# Tuning a nanobody against an N-acetyltransferase domain

The starting design is a nanobody modelled against an N-acetyltransferase domain-containing protein, lying across several of its strands and their neighbouring loops.

Target sequence: MQIQHQDDAQQGEFFILNDQGDRIAEFNYIWQGPEKFVANHTWVDDSLRGQGVARKLLDAAVEFARQKHVKIVPICSYVEVMFRRDKSLADVAA

Starting nanobody: EVQLVESGGGVVQPGGSLRLSCAASGSTFGELILYWYRQAAGIERELIATINKDGFTYYVDSVKGRFTISRDNSENTMYLQMNSLRAEDTGLYYCAALQFGRRGPKQYWGQGTLVTVSS

Structure prediction before any mutation:
Amino acid sequence: MQIQHQDDAQQGEFFILNDQGDRIAEFNYIWQGPEKFVANHTWVDDSLRGQGVARKLLDAAVEFARQKHVKIVPICSYVEVMFRRDKSLADVAA
Amino acid sequence: EVQLVESGGGVVQPGGSLRLSCAASGSTFGELILYWYRQAAGIERELIATINKDGFTYYVDSVKGRFTISRDNSENTMYLQMNSLRAEDTGLYYCAALQFGRRGPKQYWGQGTLVTVSS
């Protein structure tokens, strides 16, 4: 299961495809200036339930944010909850 | 396909207010993530506010406290209430929507409505 990443300088996503090229998991964000991006959508197909896929997507986004020295604004409910629960993410929480 | 139509733009004096509307058709409105962007002359289009399907909002610093984004899913309409308007708020205001599907997100844009803030 491979997480792919696309970013066009206005918005981006981390996502997983099945063999037919359909999205089965995705984390979408929109840039707000050079300092932060807004995490607006996290979704994982029911077929991947119980495998920690949403956290794997978040971890990929967090690694990206750390490498770019930017912050994540958590407007999707999953990311907001994870930022409250996991203090190790505080360095990227906006 | 989603179709977006803005309305409510106009000329207003500094300190005044306007309310923009964005009517959507052709989709399940409640599942869209909705945005307002603005474009001043000679400047790239900038995100100013967003509201997700659950009603959570985000604003850029330059409008925070003055602008309010909202959605009415029963009328398939998004709004932008703009208060305490200033000359630098002048520009074309676009609504935009993201619709998520099997092949990823699809973005839709309205045609824009002009807001002019001048004395």

Numbering runs sequentially along each chain rather than following an antibody scheme. Every structure here, like every gain, loss or tie, is a computational estimate, not a measurement.

In the nanobody's CDR1 loop, I33 and Y35 meet target I30 and N40. In CDR2, F56 rests on target I75 and S77, while Y58 covers target Q32, V38 and V73. CDR3 sets F100 against target E26, N28 and H41, and both R102 and R103 form salt bridges with target D22.

## 1. K106T

Problem: What is the binding outcome of K106T?

Solution: No meaningful shift is predicted. Neither lysine nor threonine holds a steady target contact at this CDR3 position. The starting design remains the incumbent, our best so far.

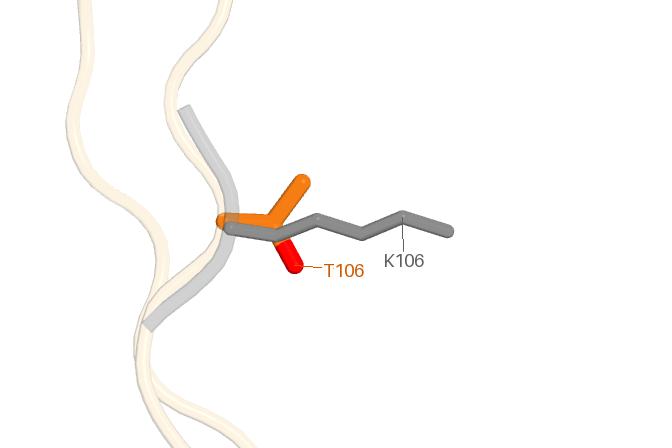
K106T, old side chain gray and new orange, with no target residue (blue in other close-ups) near enough to draw. The close-ups each come from a single predicted structure, whose polar contacts are dashed; the text follows the consensus of the predictions, so the two can differ.

## 2. L98T

Problem: Does the L98T variant bind less or more avidly than the incumbent?

Solution: More avidly, by prediction. This CDR3 leucine only grazes target Q11, N28 and N40, and threonine makes no steady contact, so contacts don't explain the gain. A smaller, polar residue may sit more comfortably beside those amides. L98T is kept.

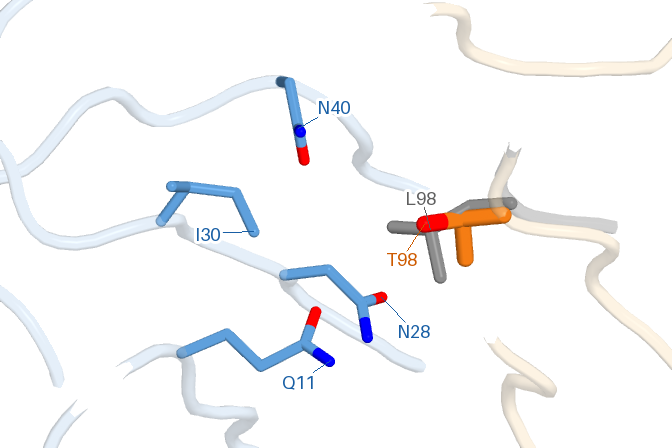
L98T with target Q11, N28, I30 and N40.

## 3. D54E/F56R

Problem: Could D54E/F56R weaken the interaction?

Solution: Unlikely; it is expected to strengthen it. In CDR2, the longer E54 reaches target S77 with a hydrogen bond that aspartate lacks. R56 retains phenylalanine's packing against target I75 and S77, adds target E80, and hydrogen-bonds to the target backbone at P74 and I75. Either mutation could contribute, and both carry forward.

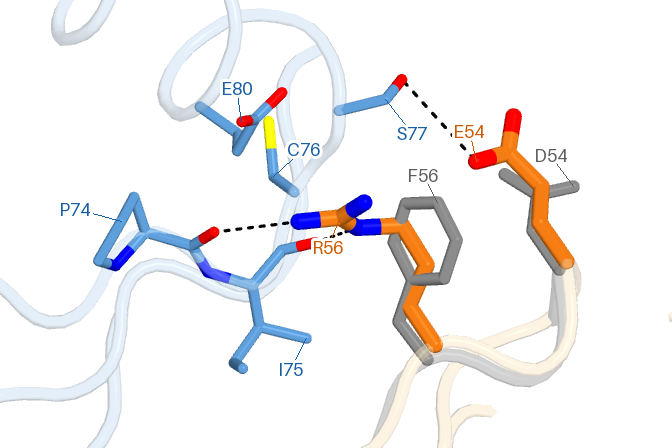
D54E/F56R with target P74, I75, S77 and E80.

## 4. Q99E/R103G

Problem: Does Q99E/R103G favour or disfavour binding?

Solution: It disfavours predicted binding. Binder position 99 has no steady contact either way. G103 gives up arginine's salt bridge to target D22 and backbone hydrogen bond to target R23, and neighbouring R102 loses its hold on both. Glycine may loosen CDR3, though the mutations aren't tested separately. Neither is kept.

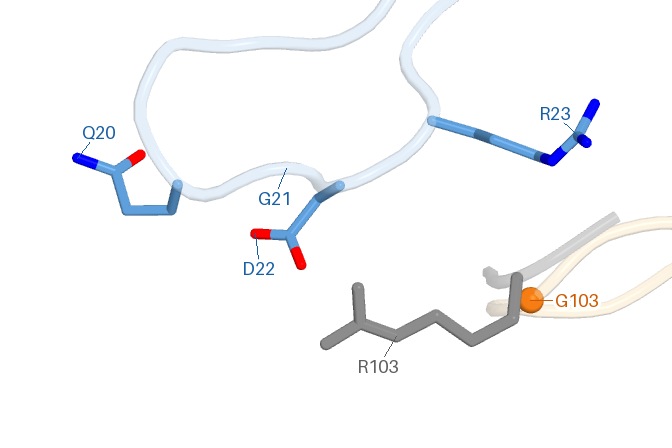
R103G with target Q20, G21, D22 and R23.

## 5. Y35W

Problem: I need a binder at least as good as the incumbent. Does Y35W clear that bar?

Solution: No, it is predicted to fall far short. Tyrosine lies against target I30 and hydrogen-bonds to target N40. Tryptophan touches both without that bond, and framework V60 loses target Q32. The larger ring may nudge the nanobody out of position, and Y35 stays.

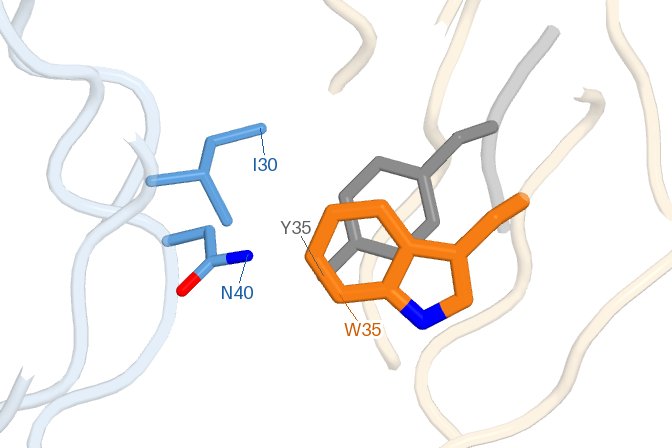
Y35W with target I30 and N40.

## 6. Y35R

Problem: Is Y35R a gain-of-affinity mutation?

Solution: No, computed affinity drops. Arginine keeps the contact with target I30 but loses the bond to target N40, while binder Q107 picks up target Q11. A charge beside the target's hydrophobic I30 may be costly. The incumbent stands.

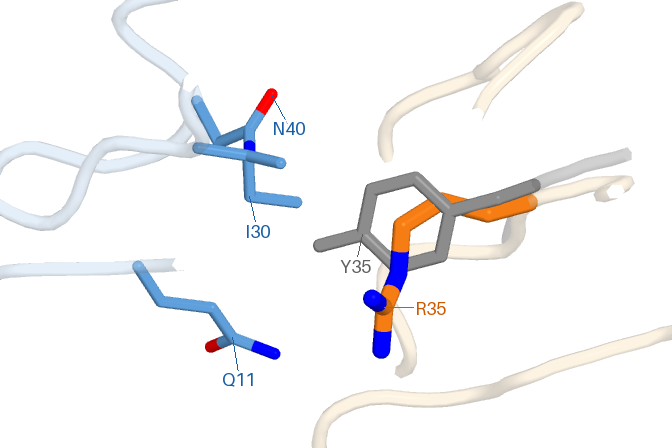
Y35R with target Q11, I30 and N40.

## 7. F100K

Problem: What does F100K do to binding?

Solution: A large reduction is predicted. This CDR3 phenylalanine spans target strand residues N28 and H41, whereas lysine retains only H41. A flexible, charged chain probably cannot replace the broad face of a ring. F100 stays.

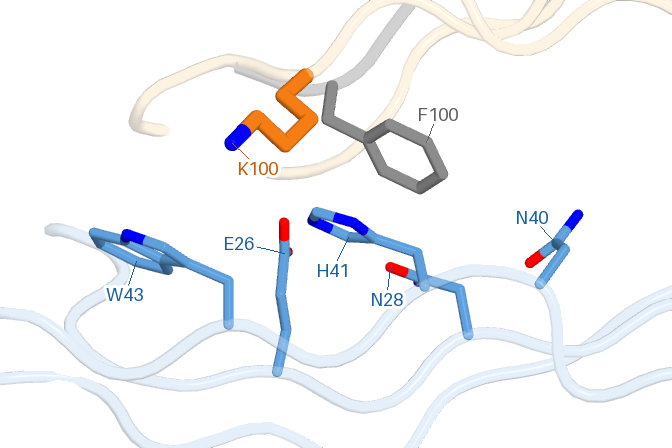
F100K with target E26, N28, N40, H41 and W43.

## 8. G101W

Problem: Does G101W bind less or more avidly than the incumbent?

Solution: About equally, as modelled. Glycine and tryptophan both just brush target R23, so the extra bulk in CDR3 apparently finds nothing to grip. The mutation is not adopted.

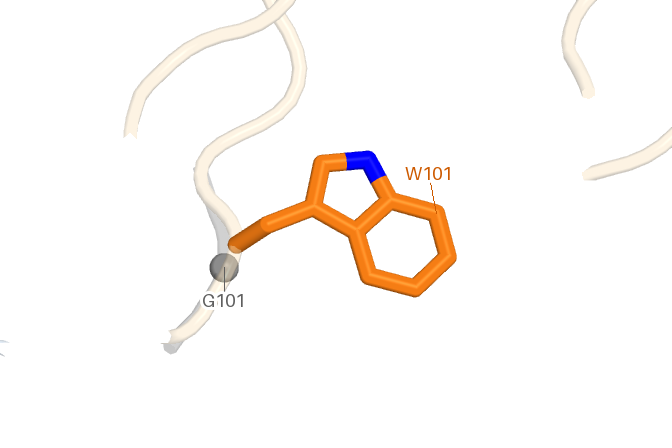
G101W, with no target residue close enough to draw.

## 9. R102L

Problem: Could R102L weaken the interaction?

Solution: Unlikely; predicted binding stays similar. Leucine loses the salt bridge to target D22 but still leans on that residue and keeps the backbone hydrogen bond with target R23. The positive charge therefore looks dispensable, though the incumbent retains R102.

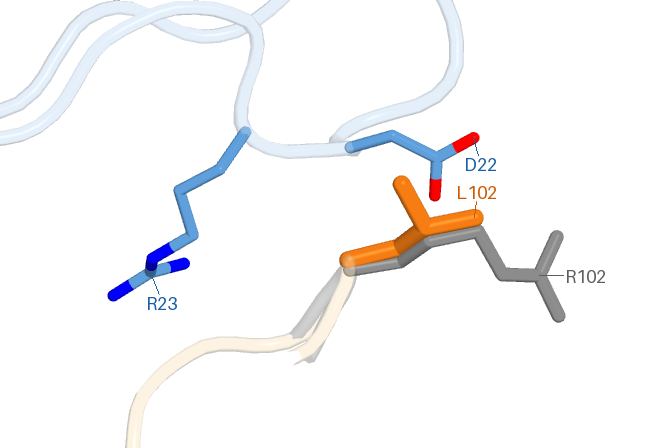
R102L with target D22 and R23.

## 10. Q107L

Problem: Does Q107L favour or disfavour binding?

Solution: It favours predicted binding. Glutamine scarcely reaches target Q11, whereas leucine settles against target loop residue Q10. Framework Y37 now hydrogen-bonds to that same Q10, framework W109 presses against it, and binder T98 hydrogen-bonds to target Q11. The benefit plausibly comes from this whole cluster. Q107L joins the incumbent.

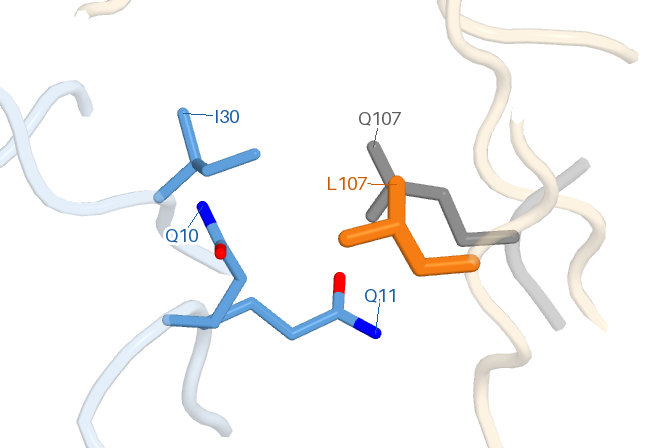
Q107L with target Q10, Q11 and I30.

## 11. Y58D/R102E

Problem: Is Y58D/R102E at least as good as the incumbent?

Solution: No, its modelled binding falls short. Y58 hydrogen-bonds to target Q32 and K36 and covers target V38, V73 and I75; aspartate keeps only the last two. E102 loses target D22 and the backbone bond to target R23. Lost aromatic surface and repulsion between acids could both matter. Neither mutation is kept.

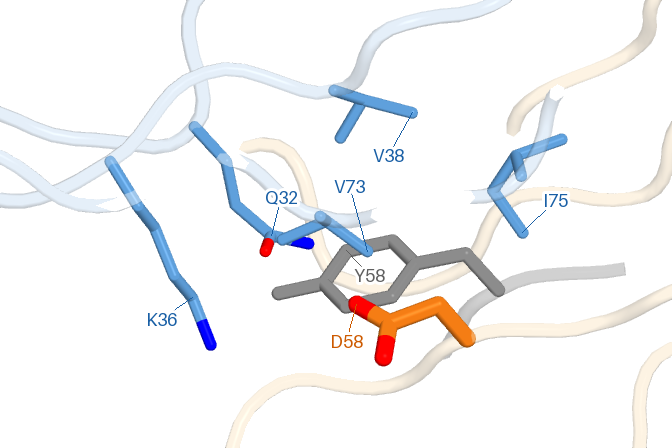
Y58D with target Q32, K36, V38, V73 and I75.

## 12. F100Q/L107Q

Problem: Does F100Q/L107Q bring a gain in affinity?

Solution: No, it reduces predicted affinity. Q100 holds target H41 but loses target N28. Q107 releases target Q10, and the hydrogen bonds from binder Y37 and T98 disappear. Earlier variants suggest a cost at both positions, and the pair is dropped.

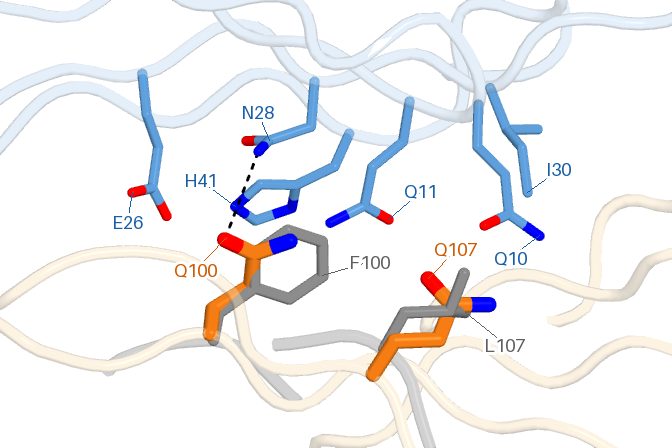
F100Q/L107Q with target Q10, Q11, N28 and H41.

## 13. R56L/R102D

Problem: What is the binding outcome of R56L/R102D?

Solution: A predicted reduction. L56 preserves the packing against target I75 and S77. D102, however, loses target D22, and both it and binder R103 lose their backbone bonds to target R23. Repulsion from the target's D22 is plausible again, but R56L may share the blame. The incumbent stands.

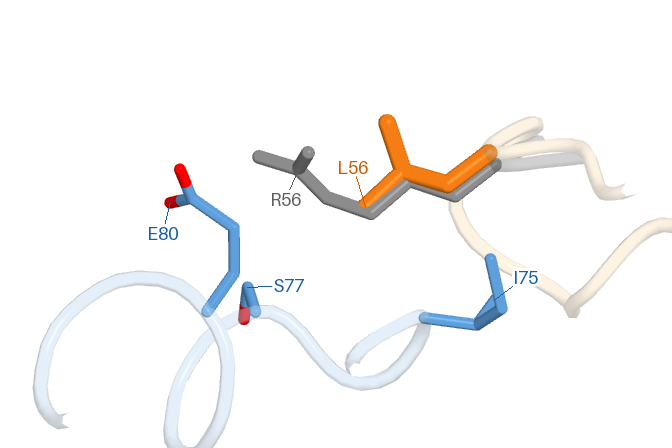
R56L with target I75, S77 and E80.

## 14. E54D

Problem: Does E54D bind less or more avidly than the incumbent?

Solution: About equally, by computation. The shorter acid loses its hydrogen bond to target S77, while binder N52 gains contact with target N40. This hints that F56R matters more in the earlier D54E/F56R pair. E54 stays.

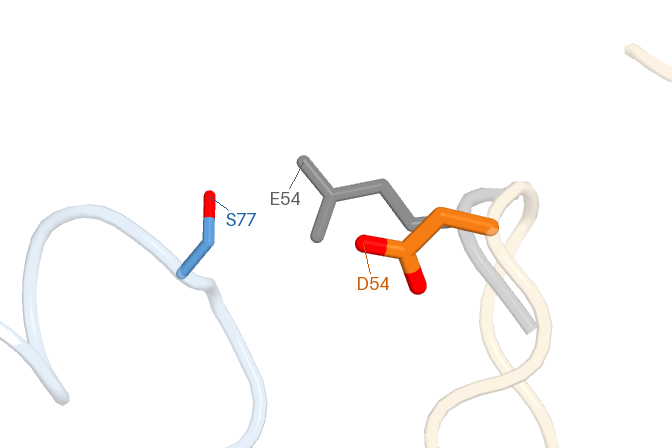
E54D with target S77.

## 15. R103G/G104L

Problem: Could R103G/G104L weaken the interaction?

Solution: Yes, weakening is predicted. L104 finds target Q6 and G103 keeps its backbone bond to target R23, but binder R102 loses its own. Shifting the glycine may reshape CDR3, though neither mutation is isolated. Both are set aside.

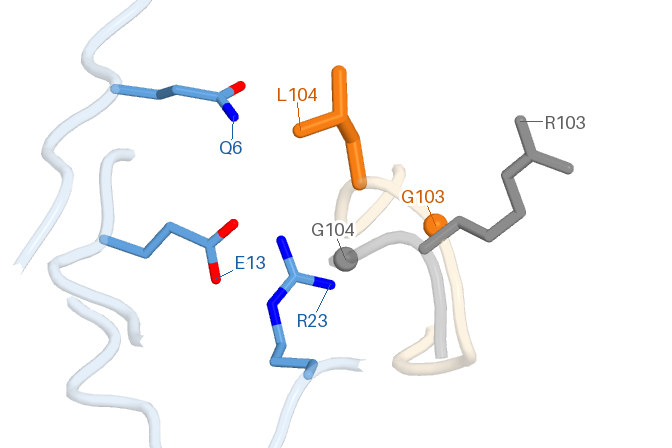
R103G/G104L with target Q6, E13 and R23.

## 16. E54K/T98I

Problem: Does E54K/T98I favour or disfavour binding?

Solution: It strongly disfavours modelled binding. K54 reverses the charge and loses the hydrogen bond to target S77. I98 loses the bond to target Q11, returning a hydrophobic residue to mostly polar surroundings. Either could hurt, and neither carries forward.

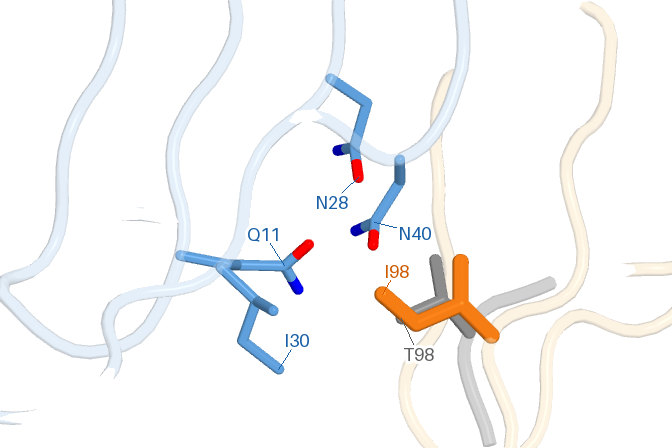
T98I with target Q11, N28, I30 and N40.

## 17. Y35I

Problem: Does Y35I clear the bar set by the incumbent?

Solution: Yes, it roughly matches it in predicted binding. Isoleucine only skims target I30 and makes no bond to target N40. That bond thus seems optional, suggesting that tryptophan and arginine suffer from bulk or charge instead. Y35 is retained.

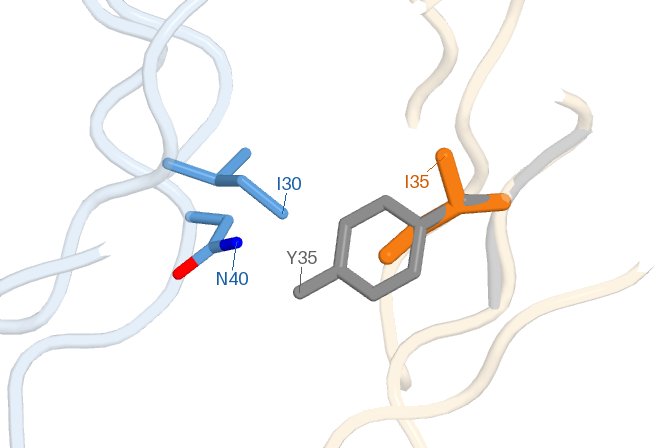
Y35I with target I30 and N40.

## What this target wants

The best design carries D54E/F56R/L98T/Q107L. It is predicted to bind far better than the start, and its interface is modelled with confidence.

Final nanobody: EVQLVESGGGVVQPGGSLRLSCAASGSTFGELILYWYRQAAGIERELIATINKEGRTYYVDSVKGRFTISRDNSENTMYLQMNSLRAEDTGLYYCAATQFGRRGPKLYWGQGTLVTVSS

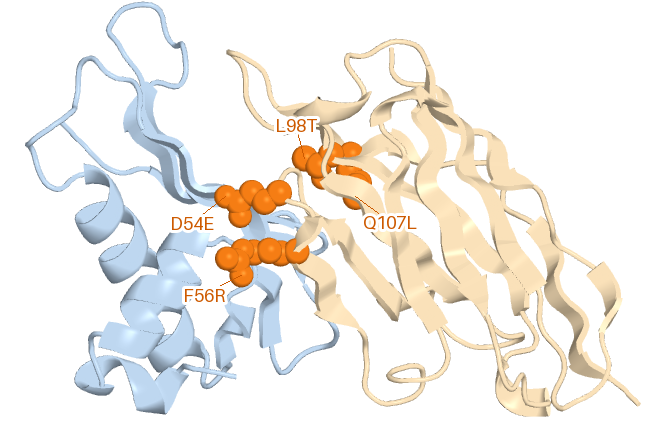
The final complex, target pale blue and binder pale orange, with mutated side chains as orange spheres.

The predictions favour aromatic rings over the target's strands: F100 on target N28 and H41, and probably Y58 across target Q32, V38 and V73. They also favour small, polar T98 near target Q11 and hydrophobic L107 against target Q10. R56 suits the target's I75 and S77, with either acid at binder position 54.

Along the target's D22–R23 loop, backbone pairing seems more important than the salt bridge from binder position 102, where arginine or leucine serves. Binder position 35 accepts tyrosine or isoleucine.

In the binder, the predictions argue against tryptophan or arginine at 35 and lysine at 100. With less certainty, because they appear only in paired mutations, they also discourage acids at 58 or 102, glutamine at 100, glycine at 103, lysine at 54 and isoleucine at 98.